The target is the elongation factor SelB fourth winged-helix domain-containing protein from an unclassified Mycobacterium; the sequence shown may be one domain of it.

Target sequence: MPQRLERHARRDVVLARPLPARVDKAVRAIEEWLAAEPFRAPEAAELADLKLGPRELAAAVRAGRLARIADGVVLGPDAFDRAADVLAKLPQPFTVSEARRALGTTRRVAVPLLERLDDRRVTRRAGDGTRTMV

Starting binder, a nanobody numbered sequentially along the chain rather than by an antibody scheme: QVQLVESGGGLVQAGGSLRLSCAASGSDTPIISMGWYRQAPGKQREVVATSTLQVNIYYADSVKGRFTISRDNDKNTVDLQMNNLKPEDTADYYCRATYFADEDSLAYYWGQGTQVTVSS

Modelled complex:
Amino acid sequence: MPQRLERHARRDVVLARPLPARVDKAVRAIEEWLAAEPFRAPEAAELADLKLGPRELAAAVRAGRLARIADGVVLGPDAFDRAADVLAKLPQPFTVSEARRALGTTRRVAVPLLERLDDRRVTRRAGDGTRTMV
Amino acid sequence: QVQLVESGGGLVQAGGSLRLSCAASGSDTPIISMGWYRQAPGKQREVVATSTLQVNIYYADSVKGRFTISRDNDKNTVDLQMNNLKPEDTADYYCRATYFADEDSLAYYWGQGTQVTVSS
Repeated sequence: MPQRLERHARRDVVLARPLPARVDKAVRAIEEWLAAEPFRAPEAAELADLKLGPRELAAAVRAGRLARIADGVVLGPDAFDRAADVLAKLPQPFTVSEARRALGTTRRVAVPLLERLDDRRVTRRAGDGTRTMV
Repeated sequence: QVQLVESGGGLVQAGGSLRLSCAASGSDTPIISMGWYRQAPGKQREVVATSTLQVNIYYADSVKGRFTISRDNDKNTVDLQMNNLKPEDTADYYCRATYFADEDSLAYYWGQGTQVTVSS
């Protein structure tokens, strides 16, 4: 079947609006950082050094460049899939502390990340607070 | 006190190989990640390759297929095998390690660096 290049018929595939150049540069720095250490979310001081406030972070999330885990906590958009892969290797059930250590991160990141995974039914929380992969 | 000691740098012709090694000492806490960064004169420090627990091995695009990172958790060492070296790989290479400080924070340490020079 021949490929027809109709620009007006393809306008609906235009992705989210590009980030402003300054924000794009700051987000690329975070993306490289998270590529190396996927669960080391930038801290408030690091975001401030990059001049990424709530509006800039919201724009990056809308553009699909970052994922918001909690207020002030962002990771890469593949963070949930990566977390699932790591946690599946743990003995089941596991605690928050065991997840935190396996992910190589802090409770500020691990707790809300696990809550998001529960909401997505990737993990299931028991009454004692331990979790199992679904 | 954590110390990171790099070795293996030197002068090599383009197309050649070097192996960098970094040994971590001085901490009882488990290492989260170890990796290599580099800084060429007048440029910002950039990530080359990292190994983070069972989570991730990462390579910068400029070194993929040429460099291989390997980690020995018993010795707390990380090595970087650098093959098919190019003049643009010339830089100071720094070892970096990330440790747990506690449940709420991480600790970061840098080595003093080892120079790699790749001649044409």

Structures and binding changes alike are a computational model's predictions, not laboratory observations.

### Variant 1: S105D

The mutation S105D, in the binder's CDR3, gives a much poorer predicted binder, so the starting design remains the current lead. Ser105 sits at the edge of the interface, near target Thr106 but with little real contact. Asp105 occupies the same place and touches just as little. The contacts do not explain so large a drop.

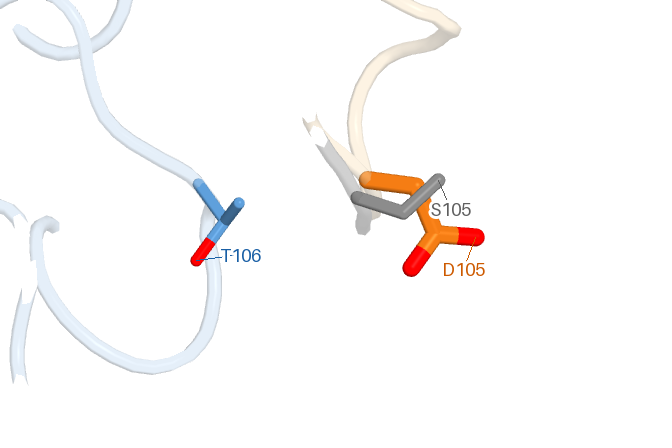
Close-up of S105D beside target Thr106, with the old side chain in gray, the new one in orange and the target in blue. In every panel, a dashed line is a polar contact in that particular model; the description keeps to bonds found in a majority of the models.

### Variant 2: Q54D

The mutation Q54D, in CDR2, is computed to be favorable, and the design carrying it becomes the current lead. Gln54 lies close to target Lys89 without engaging it firmly. With Asp54, the binder's backbone at this position hydrogen-bonds to Lys89. The aspartate's negative charge probably also suits a site beside a positively charged lysine.

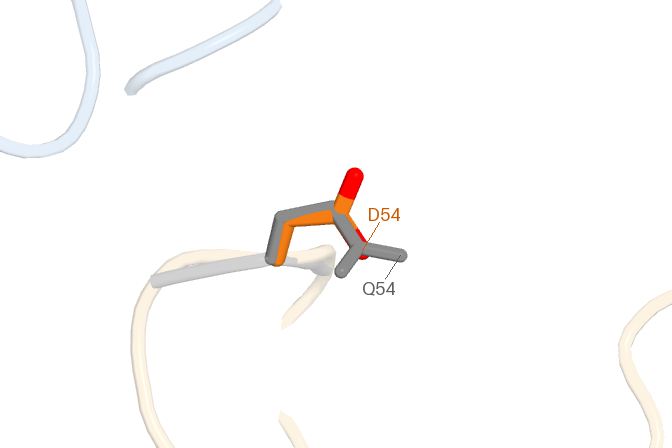
Close-up of Q54D, with no target residue near enough to be drawn.

### Variant 3: N56I

The mutation N56I, also in CDR2, is inferior by the score, and the lead stays as it is. In the lead, the Asn56 side chain hydrogen-bonds to target Arg82 and to the backbone of target Ala35 and Ala36, while resting against Pro38. Ile56 keeps only the Pro38 contact. Nearby, binder Val55 loses its contacts with Pro38 and Phe39. A likely cost is polarity: isoleucine's side chain cannot replace those hydrogen bonds.

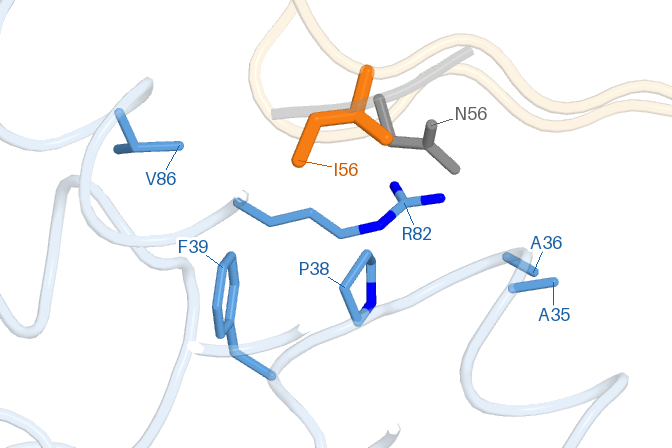
Close-up of N56I among target residues Ala35, Ala36, Pro38, Phe39, Arg82 and Val86.

### Variant 4: E103Q and D104S

Two neighboring CDR3 mutations, E103Q and D104S, are tested together, and computed binding goes down sharply; the lead is kept. Glu103 lies against target Arg100 and Arg107 and shares a backbone-to-backbone hydrogen bond with Arg107. Asp104 sits near Thr106 and Arg107. The model offers no trustworthy placement for the variant, so its new contacts cannot be read. Both mutations remove a negative charge close to target arginines, which plausibly hurts, but the pair does not show which matters more.

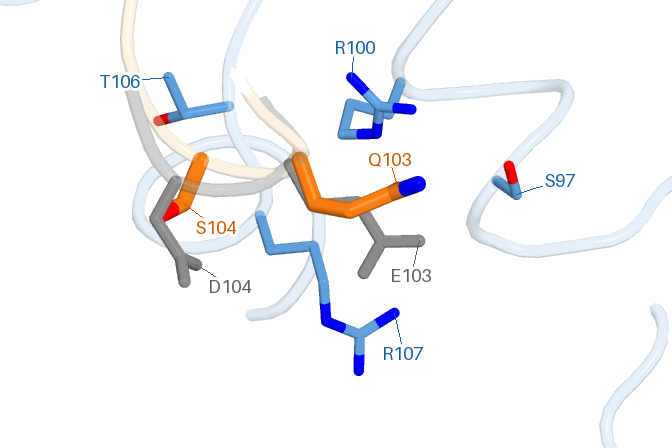
Close-up of E103Q and D104S, laid onto the earlier design's pose, near target Ser97, Arg100, Thr106 and Arg107.

### Variant 5: T98E and S105V

The CDR3 mutations T98E and S105V together make a far poorer predicted binder, and the lead does not change. Thr98 hydrogen-bonds to target Glu37, whereas Ser105 only skirts Thr106. Again the variant has no reliable modelled pose. Putting a glutamate where the lead faces Glu37 would bring two negative charges together, a plausible problem, though S105V may contribute too.

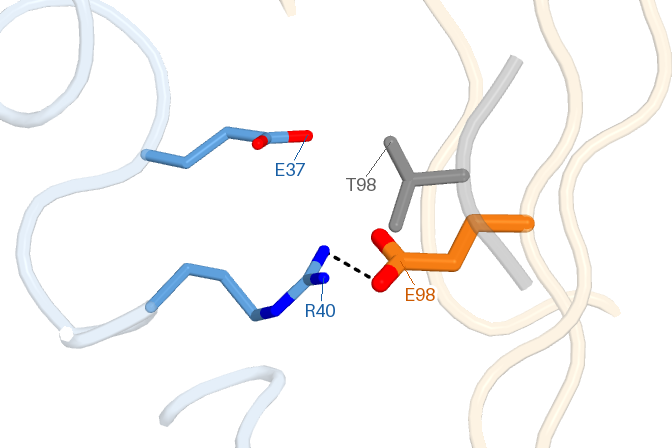
Close-up of T98E near target Glu37 and Arg40.

### Variant 6: S33H and V55W

With S33H in CDR1 and V55W in CDR2, predicted binding is essentially unchanged, and the lead is retained. His33 still rests against target Glu37 but lacks the hydrogen bond Ser33 makes to it. Trp55 keeps Val55's contacts with Pro38, Phe39, Val86 and Leu103, and its side chain adds a hydrogen bond to the backbone of Ala102. Meanwhile, the Asp54 backbone bond to Lys89 disappears. These gains and losses may roughly cancel.

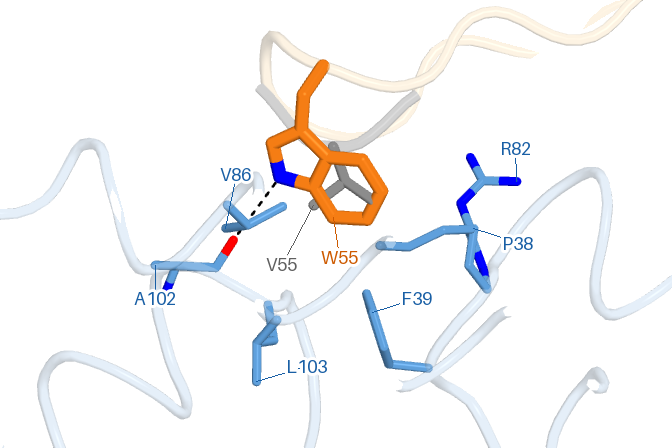
Close-up of V55W among target residues Pro38, Phe39, Arg82, Val86, Ala102 and Leu103.

### Variant 7: F100H

The mutation F100H, in CDR3, is computed to be unfavorable, and the lead stands. Binder Phe100 sits against target Arg101 and Gly104. His100 holds both contacts and gains a side-chain hydrogen bond to the backbone of Thr105. On contacts alone this looks like an improvement, so they do not account for the result.

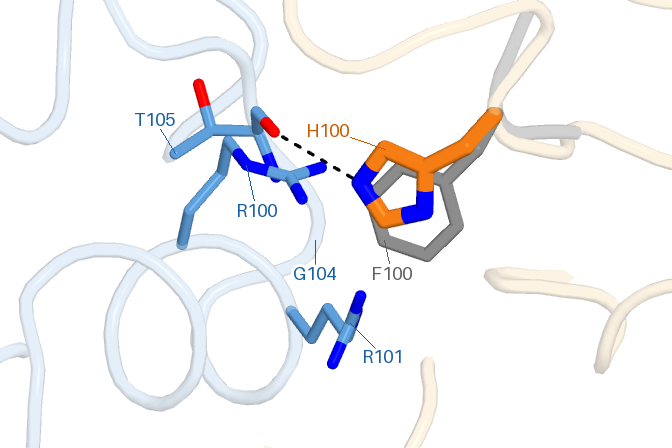
Close-up of F100H near target Arg100, Arg101, Gly104 and Thr105.

### Variant 8: P30Y and V55M

The pair P30Y in CDR1 and V55M in CDR2 is greatly inferior by the score, leaving the lead in place. Tyr30 settles against target Arg101, which Pro30 hardly meets. Met55, however, has no lasting contact with the target, where Val55 touches Pro38, Phe39, Val86 and Leu103. Binder Thr52 also loses its hydrogen bond to the backbone of Ala36. The lost hydrophobic contact at position 55 is a likely contributor, although P30Y is not tested separately.

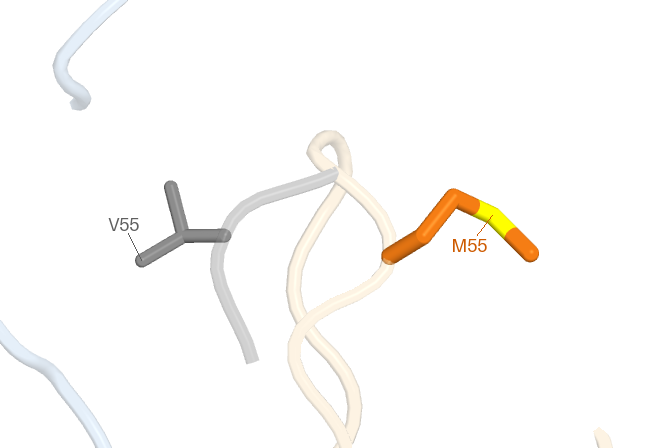
Close-up of V55M, with the old binder laid onto the new pose and no target residue near enough to be drawn.

### Variant 9: L106R

The mutation L106R, in CDR3, yields a poorer predicted binder, so the lead is unchanged. Leu106 lies against target Arg40, Thr105 and Thr106. Arg106 forms a salt bridge with Glu37 but keeps only the Arg40 contact, now with two positive charges close together. Binder Ser33 and Thr50 also lose their contacts with Glu37 and Ala36. Repulsion from Arg40 may offset what the new salt bridge brings.

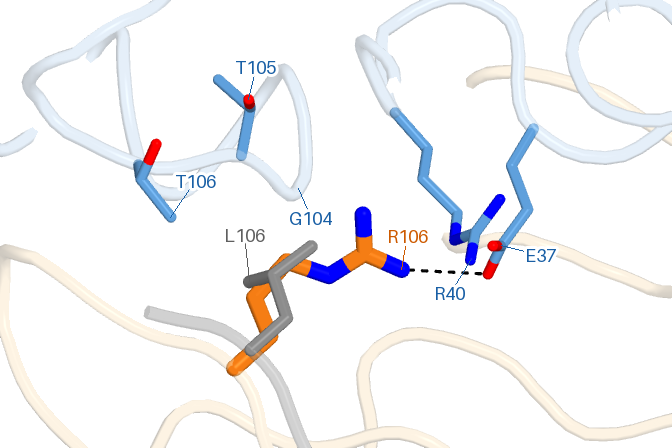
Close-up of L106R near target Glu37, Arg40, Gly104, Thr105 and Thr106.

### Variant 10: F100L and L106Q

For F100L and L106Q, both in CDR3, computed binding falls by a large margin, and the lead holds. Leu100 touches target Thr105 instead of the Arg101 and Gly104 that Phe100 meets. Gln106 keeps Leu106's contacts with Arg40 and Thr106 but not the one with Thr105. Both mutations trim hydrophobic surface, a plausible cause that cannot be divided between them.

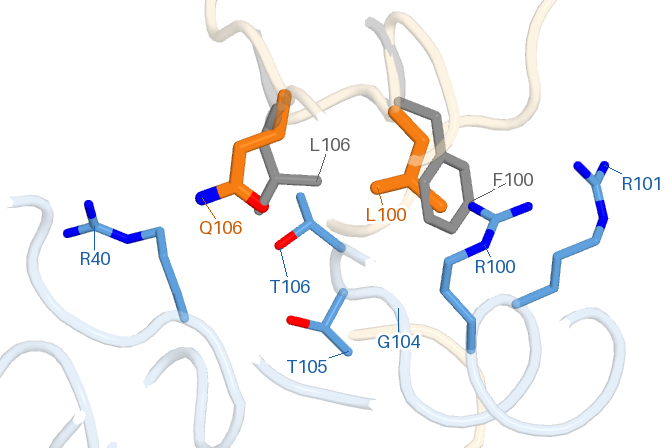
Close-up of F100L and L106Q near target Arg40, Arg100, Arg101, Gly104, Thr105 and Thr106.

### Variant 11: F100Y and Y108D

Combining F100Y with Y108D, both in CDR3, gives a better predicted binder, which becomes the current lead. The Tyr100 side chain hydrogen-bonds to the backbone of target Arg100 and Thr105 and rests against Thr105, replacing Phe100's contacts with Arg101 and Gly104. Tyr108 only grazes target Arg40; Asp108 forms a salt bridge with it. Some contacts from binder Ser33 and Thr50 are lost. Opposite charges at position 108 offer a sensible reason for the gain, but the two mutations are not separated.

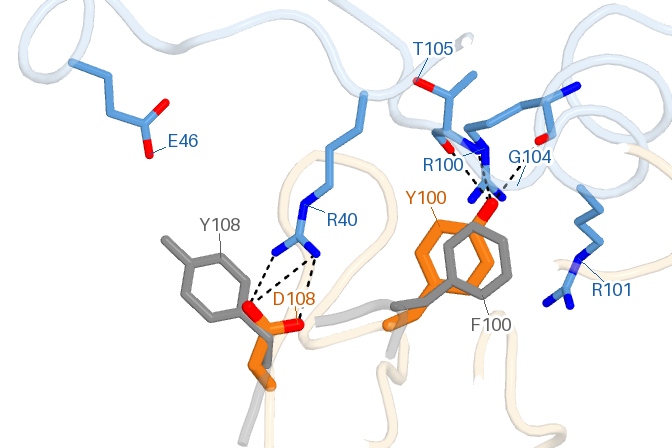
Close-up of F100Y and Y108D near target Arg40, Glu46, Arg100, Arg101, Gly104 and Thr105.

### Variant 12: N56I

N56I is tried again, now on the lead with Tyr100 and Asp108, and is a much poorer predicted binder; the lead is not replaced. As before, the side-chain hydrogen bonds to Arg82 and to the backbone of Ala35 and Ala36 vanish. Ile56 touches Pro38, Phe39 and Val86, but binder Val55 gives up Pro38, Phe39 and Leu103. The new hydrophobic contact apparently fails to repay the lost polar ones.

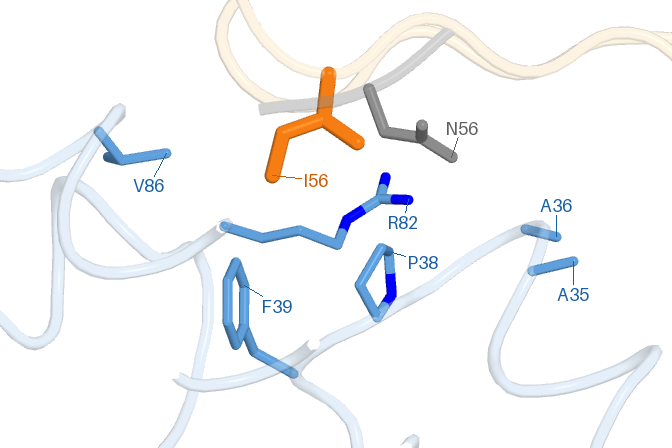
Close-up of N56I on the newer lead, near target Ala35, Ala36, Pro38, Phe39, Arg82 and Val86.

### Variant 13: L53G

The mutation L53G, in CDR2, is computed to be strongly unfavorable, and the lead remains. Leu53 lies loosely near target Arg101, Ala102, Leu103 and Gly104; Gly53 stays near only the first two. Next door, binder Val55 leaves Pro38, Phe39 and Leu103 and moves against Lys89. Removing leucine's side chain probably costs hydrophobic surface here.

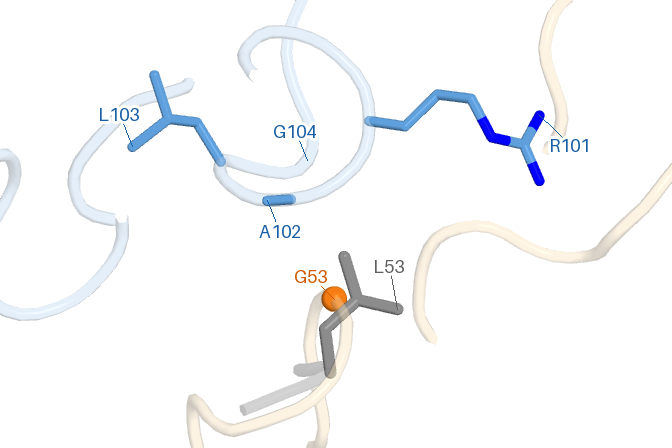
Close-up of L53G near target Arg101, Ala102, Leu103 and Gly104.

### Variant 14: Y58S

The mutation Y58S, at the end of CDR2, is inferior by the score, and the lead carries on. Tyr58 rests against target Ala35 and Ala36. Ser58 trades that for a side-chain hydrogen bond to the backbone of Ala35. The smaller serine likely covers too little of this alanine surface for the new bond to compensate.

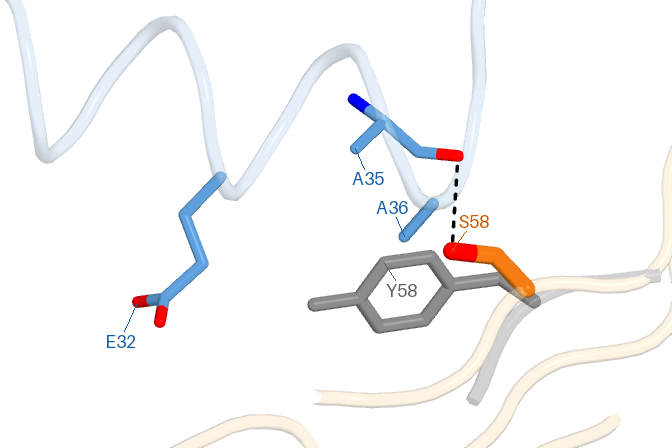
Close-up of Y58S near target Glu32, Ala35 and Ala36.

### Variant 15: L53G and N56I

L53G and N56I, now combined in CDR2, leave predicted binding about level with the lead, which is kept. The result is notable because each mutation alone on this same lead is far worse. Asn56's hydrogen bonds are still lost, but Ile56 now touches Pro38, Phe39, Val86 and Leu103. It may fill hydrophobic space that Leu53 and the displaced Val55 give up. The two positions therefore cannot be judged independently.

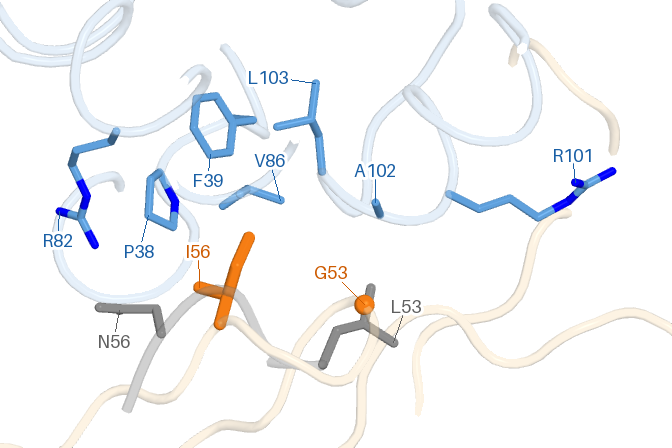
Close-up of L53G and N56I near target Pro38, Phe39, Arg82, Val86, Arg101, Ala102 and Leu103.

### Variant 16: D54L and T98S

With D54L in CDR2 and T98S in CDR3, computed binding goes down steeply, and the lead persists. Leu54 makes a backbone hydrogen bond to target Lys89, and Ser98 hydrogen-bonds to Arg40. Yet binder Asn56 loses its bonds to Ala35, Ala36 and Arg82. Losing the aspartate's negative charge near Lys89 may also count, but T98S clouds the reading.

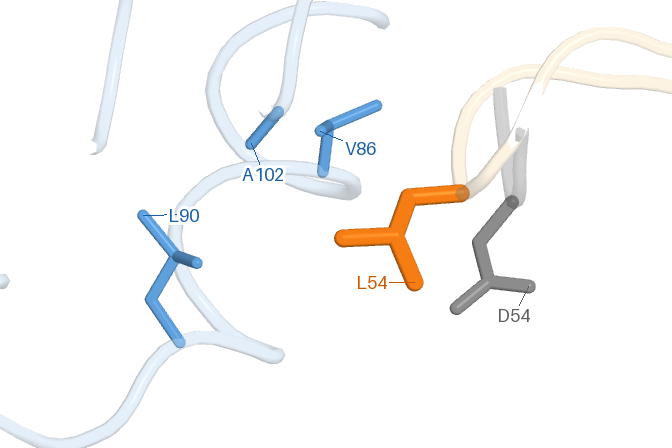
Close-up of D54L near target Val86, Leu90 and Ala102.

### Variant 17: D54L and N56I

The CDR2 pair D54L and N56I makes a far poorer predicted binder, so the lead is not displaced. Leu54 finds hydrophobic contact with target Leu90 and Ala102, but Ile56 has only loose contact with Phe39, Arg82 and Val86. Binder Val55 also loses Pro38 and Phe39. The pair swaps a charged and a polar side chain for greasy ones, a plausible cost beside Lys89 and Arg82.

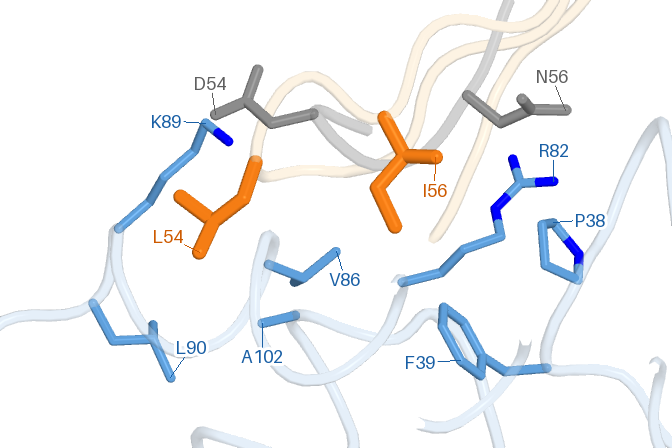
Close-up of D54L and N56I near target Pro38, Phe39, Arg82, Val86, Lys89, Leu90 and Ala102.

### Final design

The overall best is the lead set by F100Y and Y108D, which also carries Q54D. It is a better predicted binder than the starting design, and its modelled interface is confident.

Final binder sequence: QVQLVESGGGLVQAGGSLRLSCAASGSDTPIISMGWYRQAPGKQREVVATSTLDVNIYYADSVKGRFTISRDNDKNTVDLQMNNLKPEDTADYYCRATYYADEDSLADYWGQGTQVTVSS

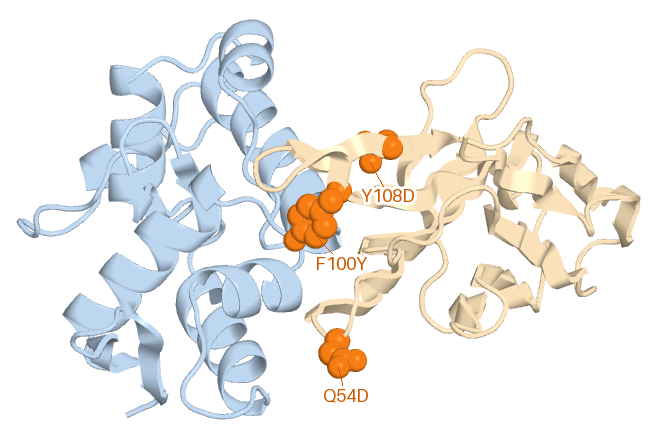
The whole final complex, with the target in pale blue, the binder in pale orange and the side chains that differ from the start as orange spheres.

### What this target wants from a binder

The predictions favor a CDR2 that mixes polar and hydrophobic side chains. Position 56 suits asparagine, which hydrogen-bonds to target Arg82 and the backbone of Ala35 and Ala36. Isoleucine there is poorer alone and with D54L, but roughly neutral with L53G, so its neighbors matter. Leu53 is best kept unless position 56 changes with it. At position 55, a hydrophobic side chain that reaches Pro38, Phe39, Val86 and Leu103 is favored: valine does this, and tryptophan is tolerated alongside S33H. Tyr58 is preferred over serine against Ala35 and Ala36.

Near Lys89, position 54 favors aspartate over glutamine; leucine appears only in poor pairs.

In CDR3, acidic side chains suit the target's arginines. Glu103 faces Arg100 and Arg107, and Asp108 pairs with Arg40, though neither position is tested alone. More acid is not always better: S105D is strongly unfavorable for reasons the contacts leave open. Position 100 appears to favor tyrosine, with the caveat that its gain arrives with Y108D; histidine is poorer, and leucine fails in a pair. Leucine is the best choice seen at position 106, where arginine is poorer and glutamine is tested only with F100L.

Above all, the predictions advise against placing positive charge beside Arg40, stripping acids from around Arg100 and Arg107, or trading Asn56's hydrogen bonds for grease without adjusting its neighbors. Position 98 remains unsettled, since both of its mutations come with others.